The starting design is a 94-residue helical minibinder modelled against a nuclear transport factor 2 family protein from Thermoleophilia.

Target: MSQENVEIVRELTKRFEGGDRESWRQVVAKDAIWDTSATTIPQAGVYEGHVGIERFFTDWLGTWENPEVETQDLIDAGDSVIQVFRWKVRGKASGVETEATMFGVYDVREGWVVRFRQYESREQAIEAAGLSE

Starting design: PLELLDPSIEEIEKMSIEELHELLKIALRDKEYARAGRDIVERLLEEGKSKAVILHGVLSGAREHYKKKGGLNELSPPMVIINANWVLLKVKDR

In silico complex, binder last:
Amino acid sequence: MSQENVEIVRELTKRFEGGDRESWRQVVAKDAIWDTSATTIPQAGVYEGHVGIERFFTDWLGTWENPEVETQDLIDAGDSVIQVFRWKVRGKASGVETEATMFGVYDVREGWVVRFRQYESREQAIEAAGLSE
Amino acid sequence: PLELLDPSIEEIEKMSIEELHELLKIALRDKEYARAGRDIVERLLEEGKSKAVILHGVLSGAREHYKKKGGLNELSPPMVIINANWVLLKVKDR
Repeated sequence: MSQENVEIVRELTKRFEGGDRESWRQVVAKDAIWDTSATTIPQAGVYEGHVGIERFFTDWLGTWENPEVETQDLIDAGDSVIQVFRWKVRGKASGVETEATMFGVYDVREGWVVRFRQYESREQAIEAAGLSE
Repeated sequence: PLELLDPSIEEIEKMSIEELHELLKIALRDKEYARAGRDIVERLLEEGKSKAVILHGVLSGAREHYKKKGGLNELSPPMVIINANWVLLKVKDR
């Protein structure tokens, strides 16, 4: 059901990128794992459930002026979906703007996103999704 | 350069946000130290230290780290900026 999984993640990413910061809960399992620990951002960690995910987003978004997230590609990996996305951010303290391309791996089970893992390289995401040789 | 990572607390107190951001980018360029620097900030905040003392701790710790380290596992340029901004944000109200 890999194409269905891509559409589920596409819907989730639209909800994240839109102005409605609560609608993602309707796509993400209540006990989902949000794992940013492989990145070098200050908020890197493992966040559990909707409460943990909300804590991650509150901390991350509190760092930036008008943060933007743009999904650049969604790659079918069967039970997983690889997201290529770009952060465009401006520091609240420094005023300095920067852009970073990141790689997400969404695990989907029975129509629910049950795990998200974030990486800074395509190779890490491909390996995590089980696509490496 | 390591010599830039040695401002006194008085010098730090007089620096602009732009100057501090540039120093923090130098200090936090290594993946291992970016993590250790975060730990220094959090510990000194919990101890009630001032902004200048916290920034001095991060910068001097970086100098010590890089004196001992044979090579760098560098953050990408955007990640250096992100980590430096985080430090400035954490101390802005001190």

The binder sits mainly on its fifth helix. Its Ile82 lies against target Trp60, Trp64 and Thr98, while Pro78, Met79 and Ile81 reach the target's strands and Glu120. Binder Asn83 and Asn85 hydrogen bond to target loops at Thr40 and Ser94, and binder Trp86 and Leu89 rest on target Pro42 and Thr63. Two other binder helices contribute His21, Lys31 and Arg38.

All structures and binding changes here come from computation, not from laboratory measurement. Each design is made from the incumbent, the best design so far, and compared with it.

Relative to the starting design, Trp86Glu makes the predicted interaction much weaker. Glu86 still touches target Pro42, but binder Ile82 loses target Trp60. A small, charged side chain probably cannot replace the broad ring that covers the proline.

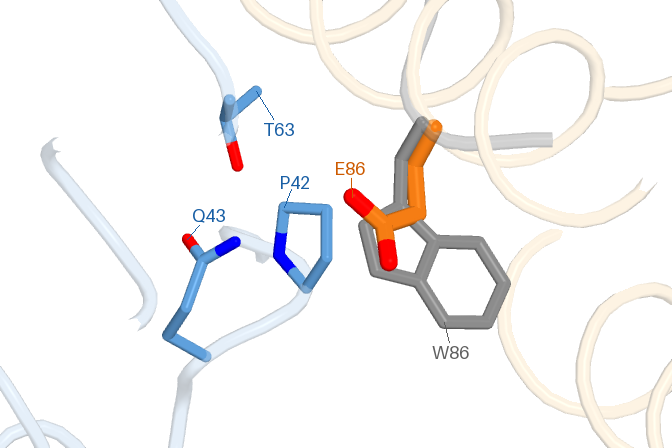
Trp86Glu beside target Pro42, Gln43 and Thr63, with the old side chain gray, the new one orange and target residues blue. Each close-up shows one of several predicted models, with close polar atoms joined by dashes; the text goes by what most predictions agree on, which may be fewer bonds.

The modelled interaction of the Ile82Gln variant loses a great deal of strength. Gln82 keeps target Trp64 and Thr98 and reaches Trp87 and Val89, but leaves Trp60. Its polar amide is likely a poor match for these largely hydrophobic surroundings.

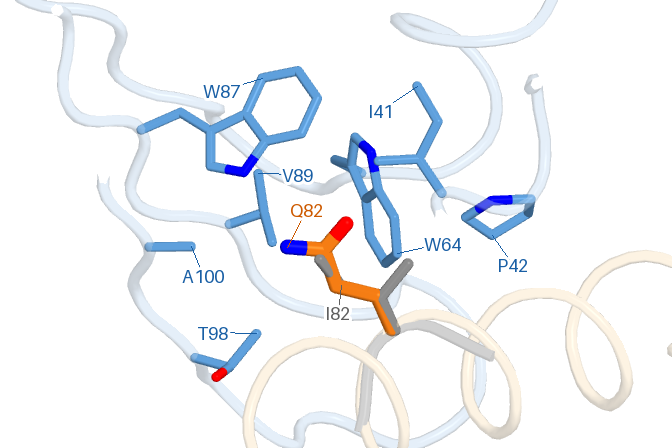
Ile82Gln with target Trp64, Trp87, Val89 and Thr98.

For Ile82Lys, the predicted effect on binding is strongly unfavorable. No reliable binding arrangement emerges, so new contacts cannot be assigned. Burying a charge where isoleucine meets two target tryptophans would be costly.

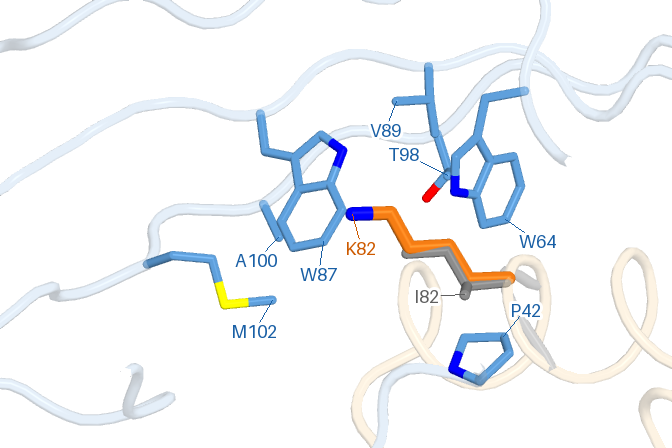
Ile82Lys with target Trp64, Trp87 and Thr98.

Introducing Ile82Arg sharply lowers the expected affinity, and the binder's placement is again uncertain. Arginine can stack on aromatic rings, but its length and charge appear ill-suited to this site.

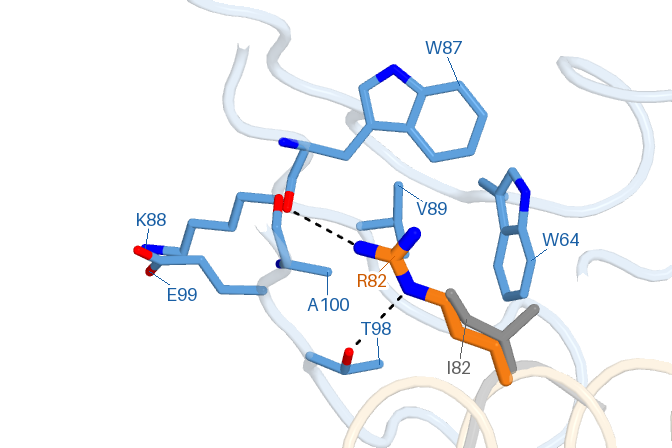
Ile82Arg with target Trp64, Trp87 and Thr98.

Met79Phe improves predicted binding. Methionine touches only target Glu120, whereas phenylalanine adds target Ile41, Ala100 and Met102. The rigid ring seems to fill a hydrophobic patch between loop and strand. This design becomes the incumbent.

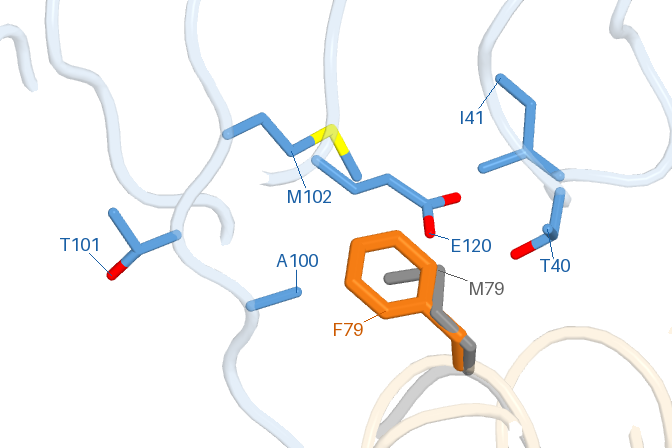
Met79Phe with target Ile41, Ala100, Met102 and Glu120.

Computed binding under His21Arg is severely impaired. Histidine, on the binder's second helix, lies against target Ser94 and Val96, and arginine keeps only Val96. Binder Asn85 also loses its hydrogen bond to the target Ser94 backbone. Binder Ile17 and Leu89 find new contacts on that loop, but the longer side chain apparently disturbs the fit.

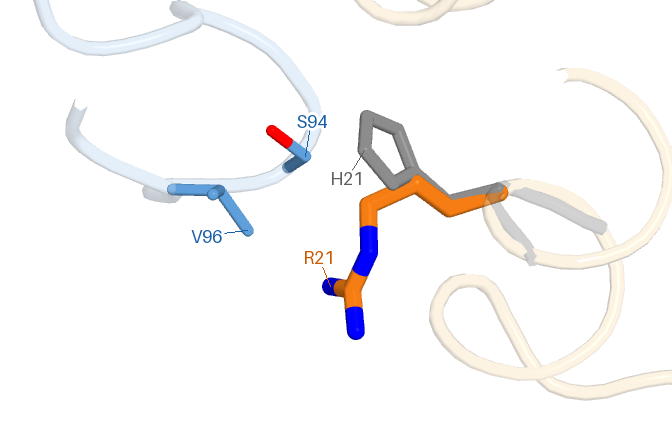
His21Arg with target Ser94 and Val96.

Leu89Ile makes the predicted interaction weaker than the incumbent's. Leucine spans target Thr63 and Ala93, while isoleucine keeps Ala93 and trades Thr63 for Lys92. Branching nearer the backbone may shorten its reach toward the target helix. A new hydrogen bond from binder Arg38 to the target Ala44 backbone does not compensate.

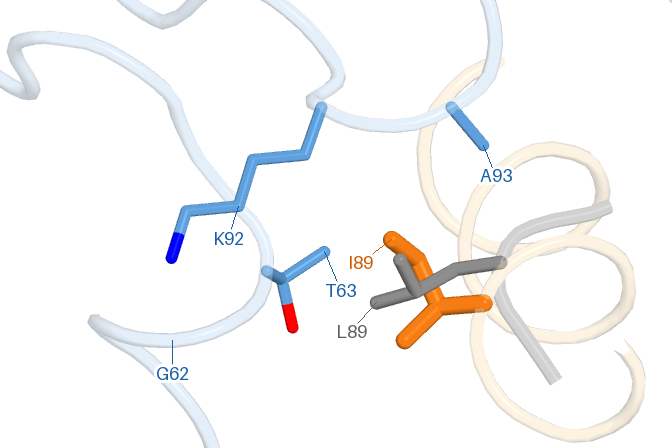
Leu89Ile with target Thr63, Lys92 and Ala93.

The Ile17Arg+Arg38Met+Asn83Met variant loses much of the incumbent's modelled strength. Arg17 gains a hydrogen bond to the target Ala93 backbone, and both methionines retain contact with target Pro42. However, Met83 cannot make asparagine's hydrogen bond to the target Thr40 backbone, and binder Asn85 leaves target Trp64. The loss cannot be assigned to one substitution.

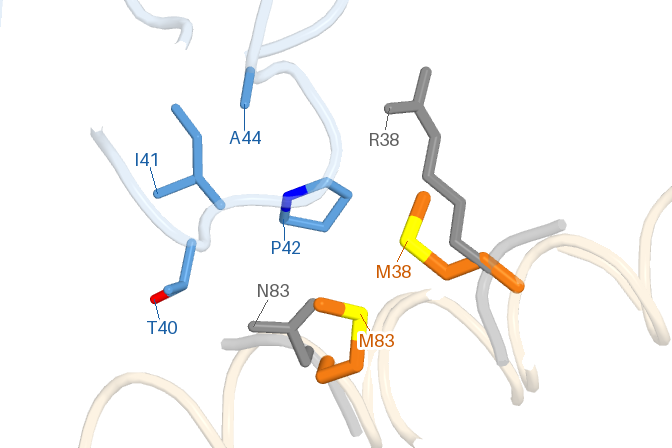
Asn83Met and Arg38Met with target Thr40, Ile41, Pro42 and Ala44.

The prediction for Ile81Glu is about neutral. Glu81 keeps target Thr98 and gives up Val96. Elsewhere, binder Arg35 and Arg38 gain hydrogen bonds to the backbone of target Thr39 and Ala44, and binder Ile82 reaches target Ile41. Position 81 may be exposed enough to tolerate a charge. The incumbent stays.

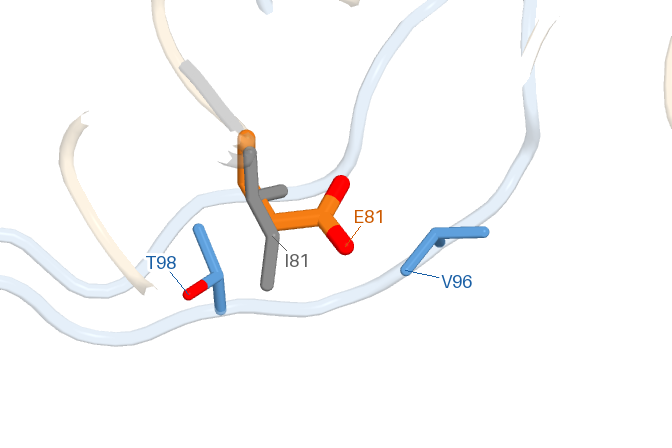
Ile81Glu with target Val96 and Thr98.

Introducing Leu59Phe+Asn85Asp+Lys92Ser raises the predicted affinity. Binder positions 59 and 92 make no consistent target contact before or after. Asp85 keeps target Trp64 and a hydrogen bond to Ser94, whose hydroxyl suits a carboxylate, but loses Gly91 and the bond to the Ser94 backbone. Binder Arg35, Arg38 and Ile82 gain the same contacts as in the neutral Ile81Glu design, so contacts do not clearly explain the improvement. All three substitutions enter the incumbent, with none individually credited.

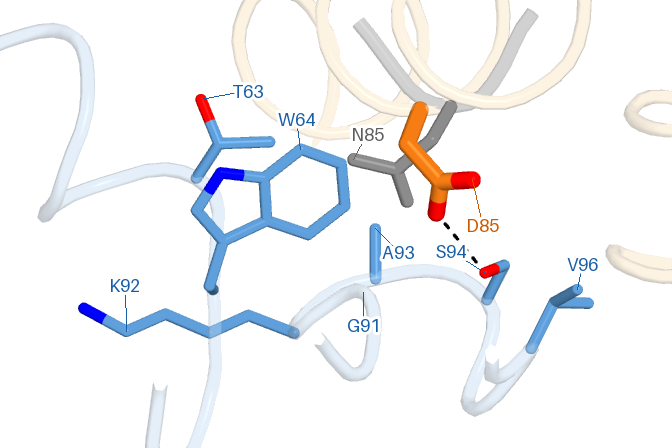
Asn85Asp with target Trp64, Gly91 and Ser94.

Ile82Asn greatly impairs computed binding. The incumbent's isoleucine touches target Ile41, Trp60 and Trp64, whereas asparagine touches Pro42 and Trp64. Binder Asp85 also leaves target Trp64, and Arg35 loses its hydrogen bond. As with glutamine, an amide appears unable to stand in for hydrophobic packing.

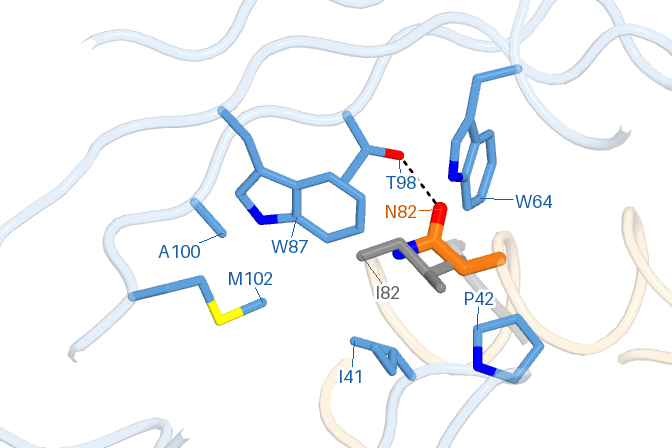
Ile82Asn with target Ile41, Pro42 and Trp64.

Predicted binding under the reversion Phe79Met is impaired. Methionine holds target Met102 and Glu120, but both it and binder Ile82 lose target Ile41. The ring is thus preferred in two backgrounds, plausibly because it reaches this loop residue.

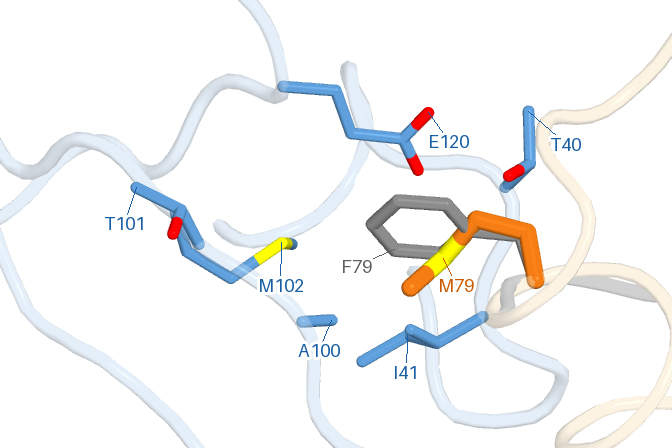
Phe79Met with target Ile41, Met102 and Glu120.

Pro78Leu+Ile82Phe+Leu89Phe makes the modelled interaction far weaker. Position 78 moves from target Glu99 and Ala100 to Thr98, and position 89 from target Thr63 and Lys92 to Gly62. Phe82 keeps target Trp64 and finds Pro42, Val89, Val96 and Thr98, but loses Ile41 and Trp60. Binder Arg35 and Trp86 lose hydrogen bonds. The combined bulk may keep the helix from seating properly.

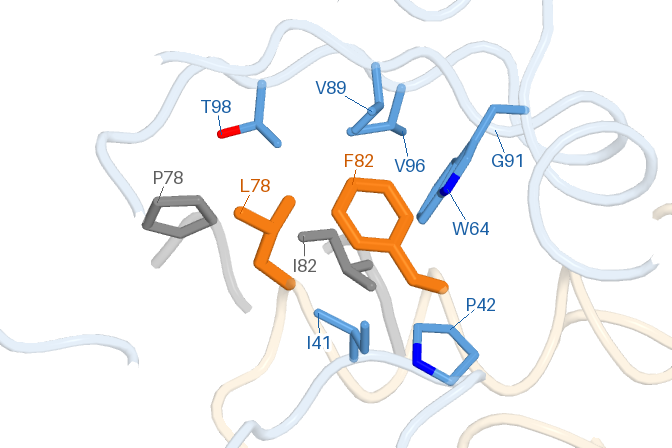
Ile82Phe and Pro78Leu with target Pro42, Trp64, Val96 and Thr98.

The Trp86Gln+Leu88Asn+Lys90Met variant loses predicted strength by a wide margin, and its position on the target is unresolved. In the incumbent, Trp86 covers target Pro42 and hydrogen bonds to target Asp59, Lys90 forms a salt bridge with that same aspartate, and Leu88 grazes target Ala93 and Ser94. Replacing both partners of Asp59 is a plausible cause, though untested on its own.

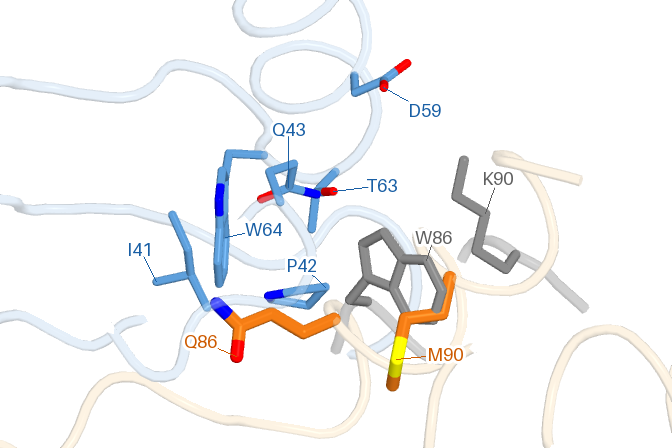
Trp86Gln and Lys90Met with target Pro42, Asp59 and Thr63.

For Phe79Met+Ile82Ala+Asp85Tyr, the computed effect is strongly unfavorable. The binder shifts, leaving Met79 on target Thr40 and Ile41, while positions 82 and 85 lose all consistent contact. Binder His21, Arg35 and Arg38 lose interactions too. Phe79Met is detrimental alone, and the other two substitutions probably compound it by removing central packing and the hydrogen bond to target Ser94.

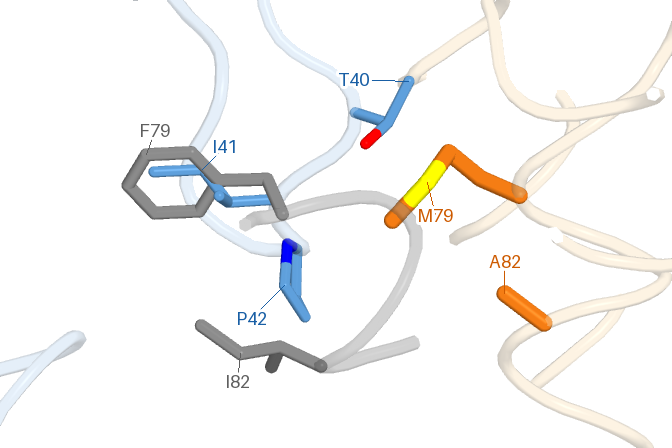
Phe79Met and Ile82Ala with target Thr40, Ile41 and Pro42, the old binder laid onto the new pose.

Introducing Leu88Ile greatly lowers the expected affinity. Leucine only brushes target Ala93 and Ser94, and isoleucine makes no lasting contact. The binder nevertheless moves, and its Ile82 loses target Ile41 and Trp60. Position 88's own contacts do not explain this, although isoleucine's branching may disturb the helix or its packing within the binder.

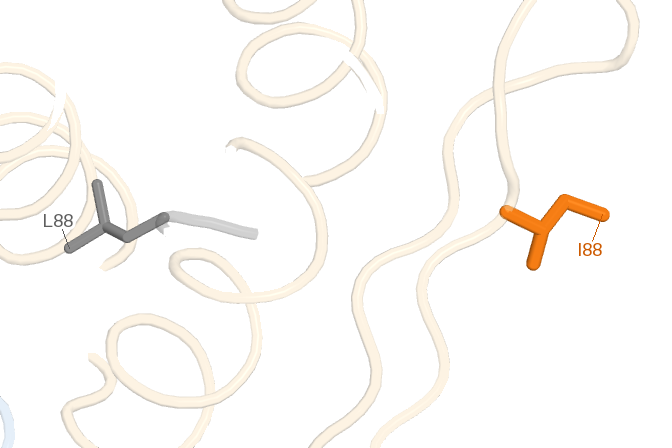
Leu88Ile, with the old binder laid onto the new pose and no target residue near enough to draw.

Ile17Arg on its own severely impairs predicted binding and yields no dependable placement. Isoleucine has only marginal contact with target Ala93 and Ser94, so lost packing is an unlikely full explanation. Both designs containing Arg17 fare poorly, suggesting that a long, charged side chain is disruptive here.

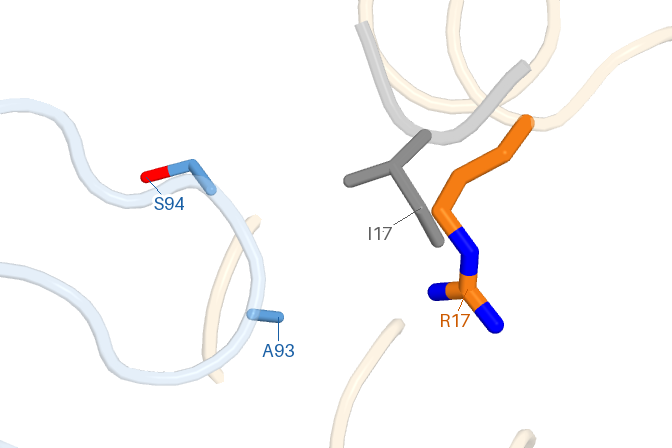
Ile17Arg with target Ala93 and Ser94.

The best design carries Leu59Phe+Met79Phe+Asn85Asp+Lys92Ser. Its interface is modelled with confidence, and it is predicted to bind better than the starting design.

Final design: PLELLDPSIEEIEKMSIEELHELLKIALRDKEYARAGRDIVERLLEEGKSKAVILHGVFSGAREHYKKKGGLNELSPPFVIINADWVLLKVSDR

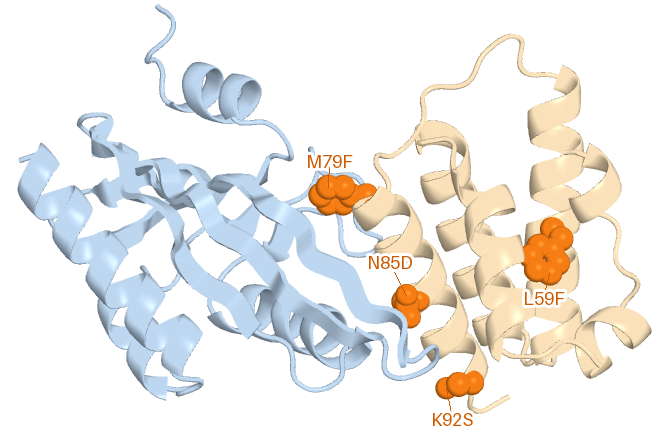
The final complex, with the target pale blue, the binder pale orange and side chains that differ from the start as orange spheres.

The predictions favor a binder whose fifth helix presents closely fitted hydrophobic side chains. Position 82 is best as isoleucine against target Ile41, Trp60 and Trp64, and does poorly when polar or charged. Position 79 prefers phenylalanine over target Ile41 and Met102, position 86 tryptophan on target Pro42, and position 89 leucine reaching target Thr63. The favored design surrounds this core with polar contacts, though their separate contributions are untested: binder Arg35, Arg38 and Asn83 to the backbone of the target loop from Thr39 to Ala44, Asp85 to target Ser94, and Trp86 and Lys90 to target Asp59. Binder position 81 tolerates glutamate. The predictions argue against arginine at binder positions 17 and 21, isoleucine at 88 and 89, and enlarging positions 78, 82 and 89 together.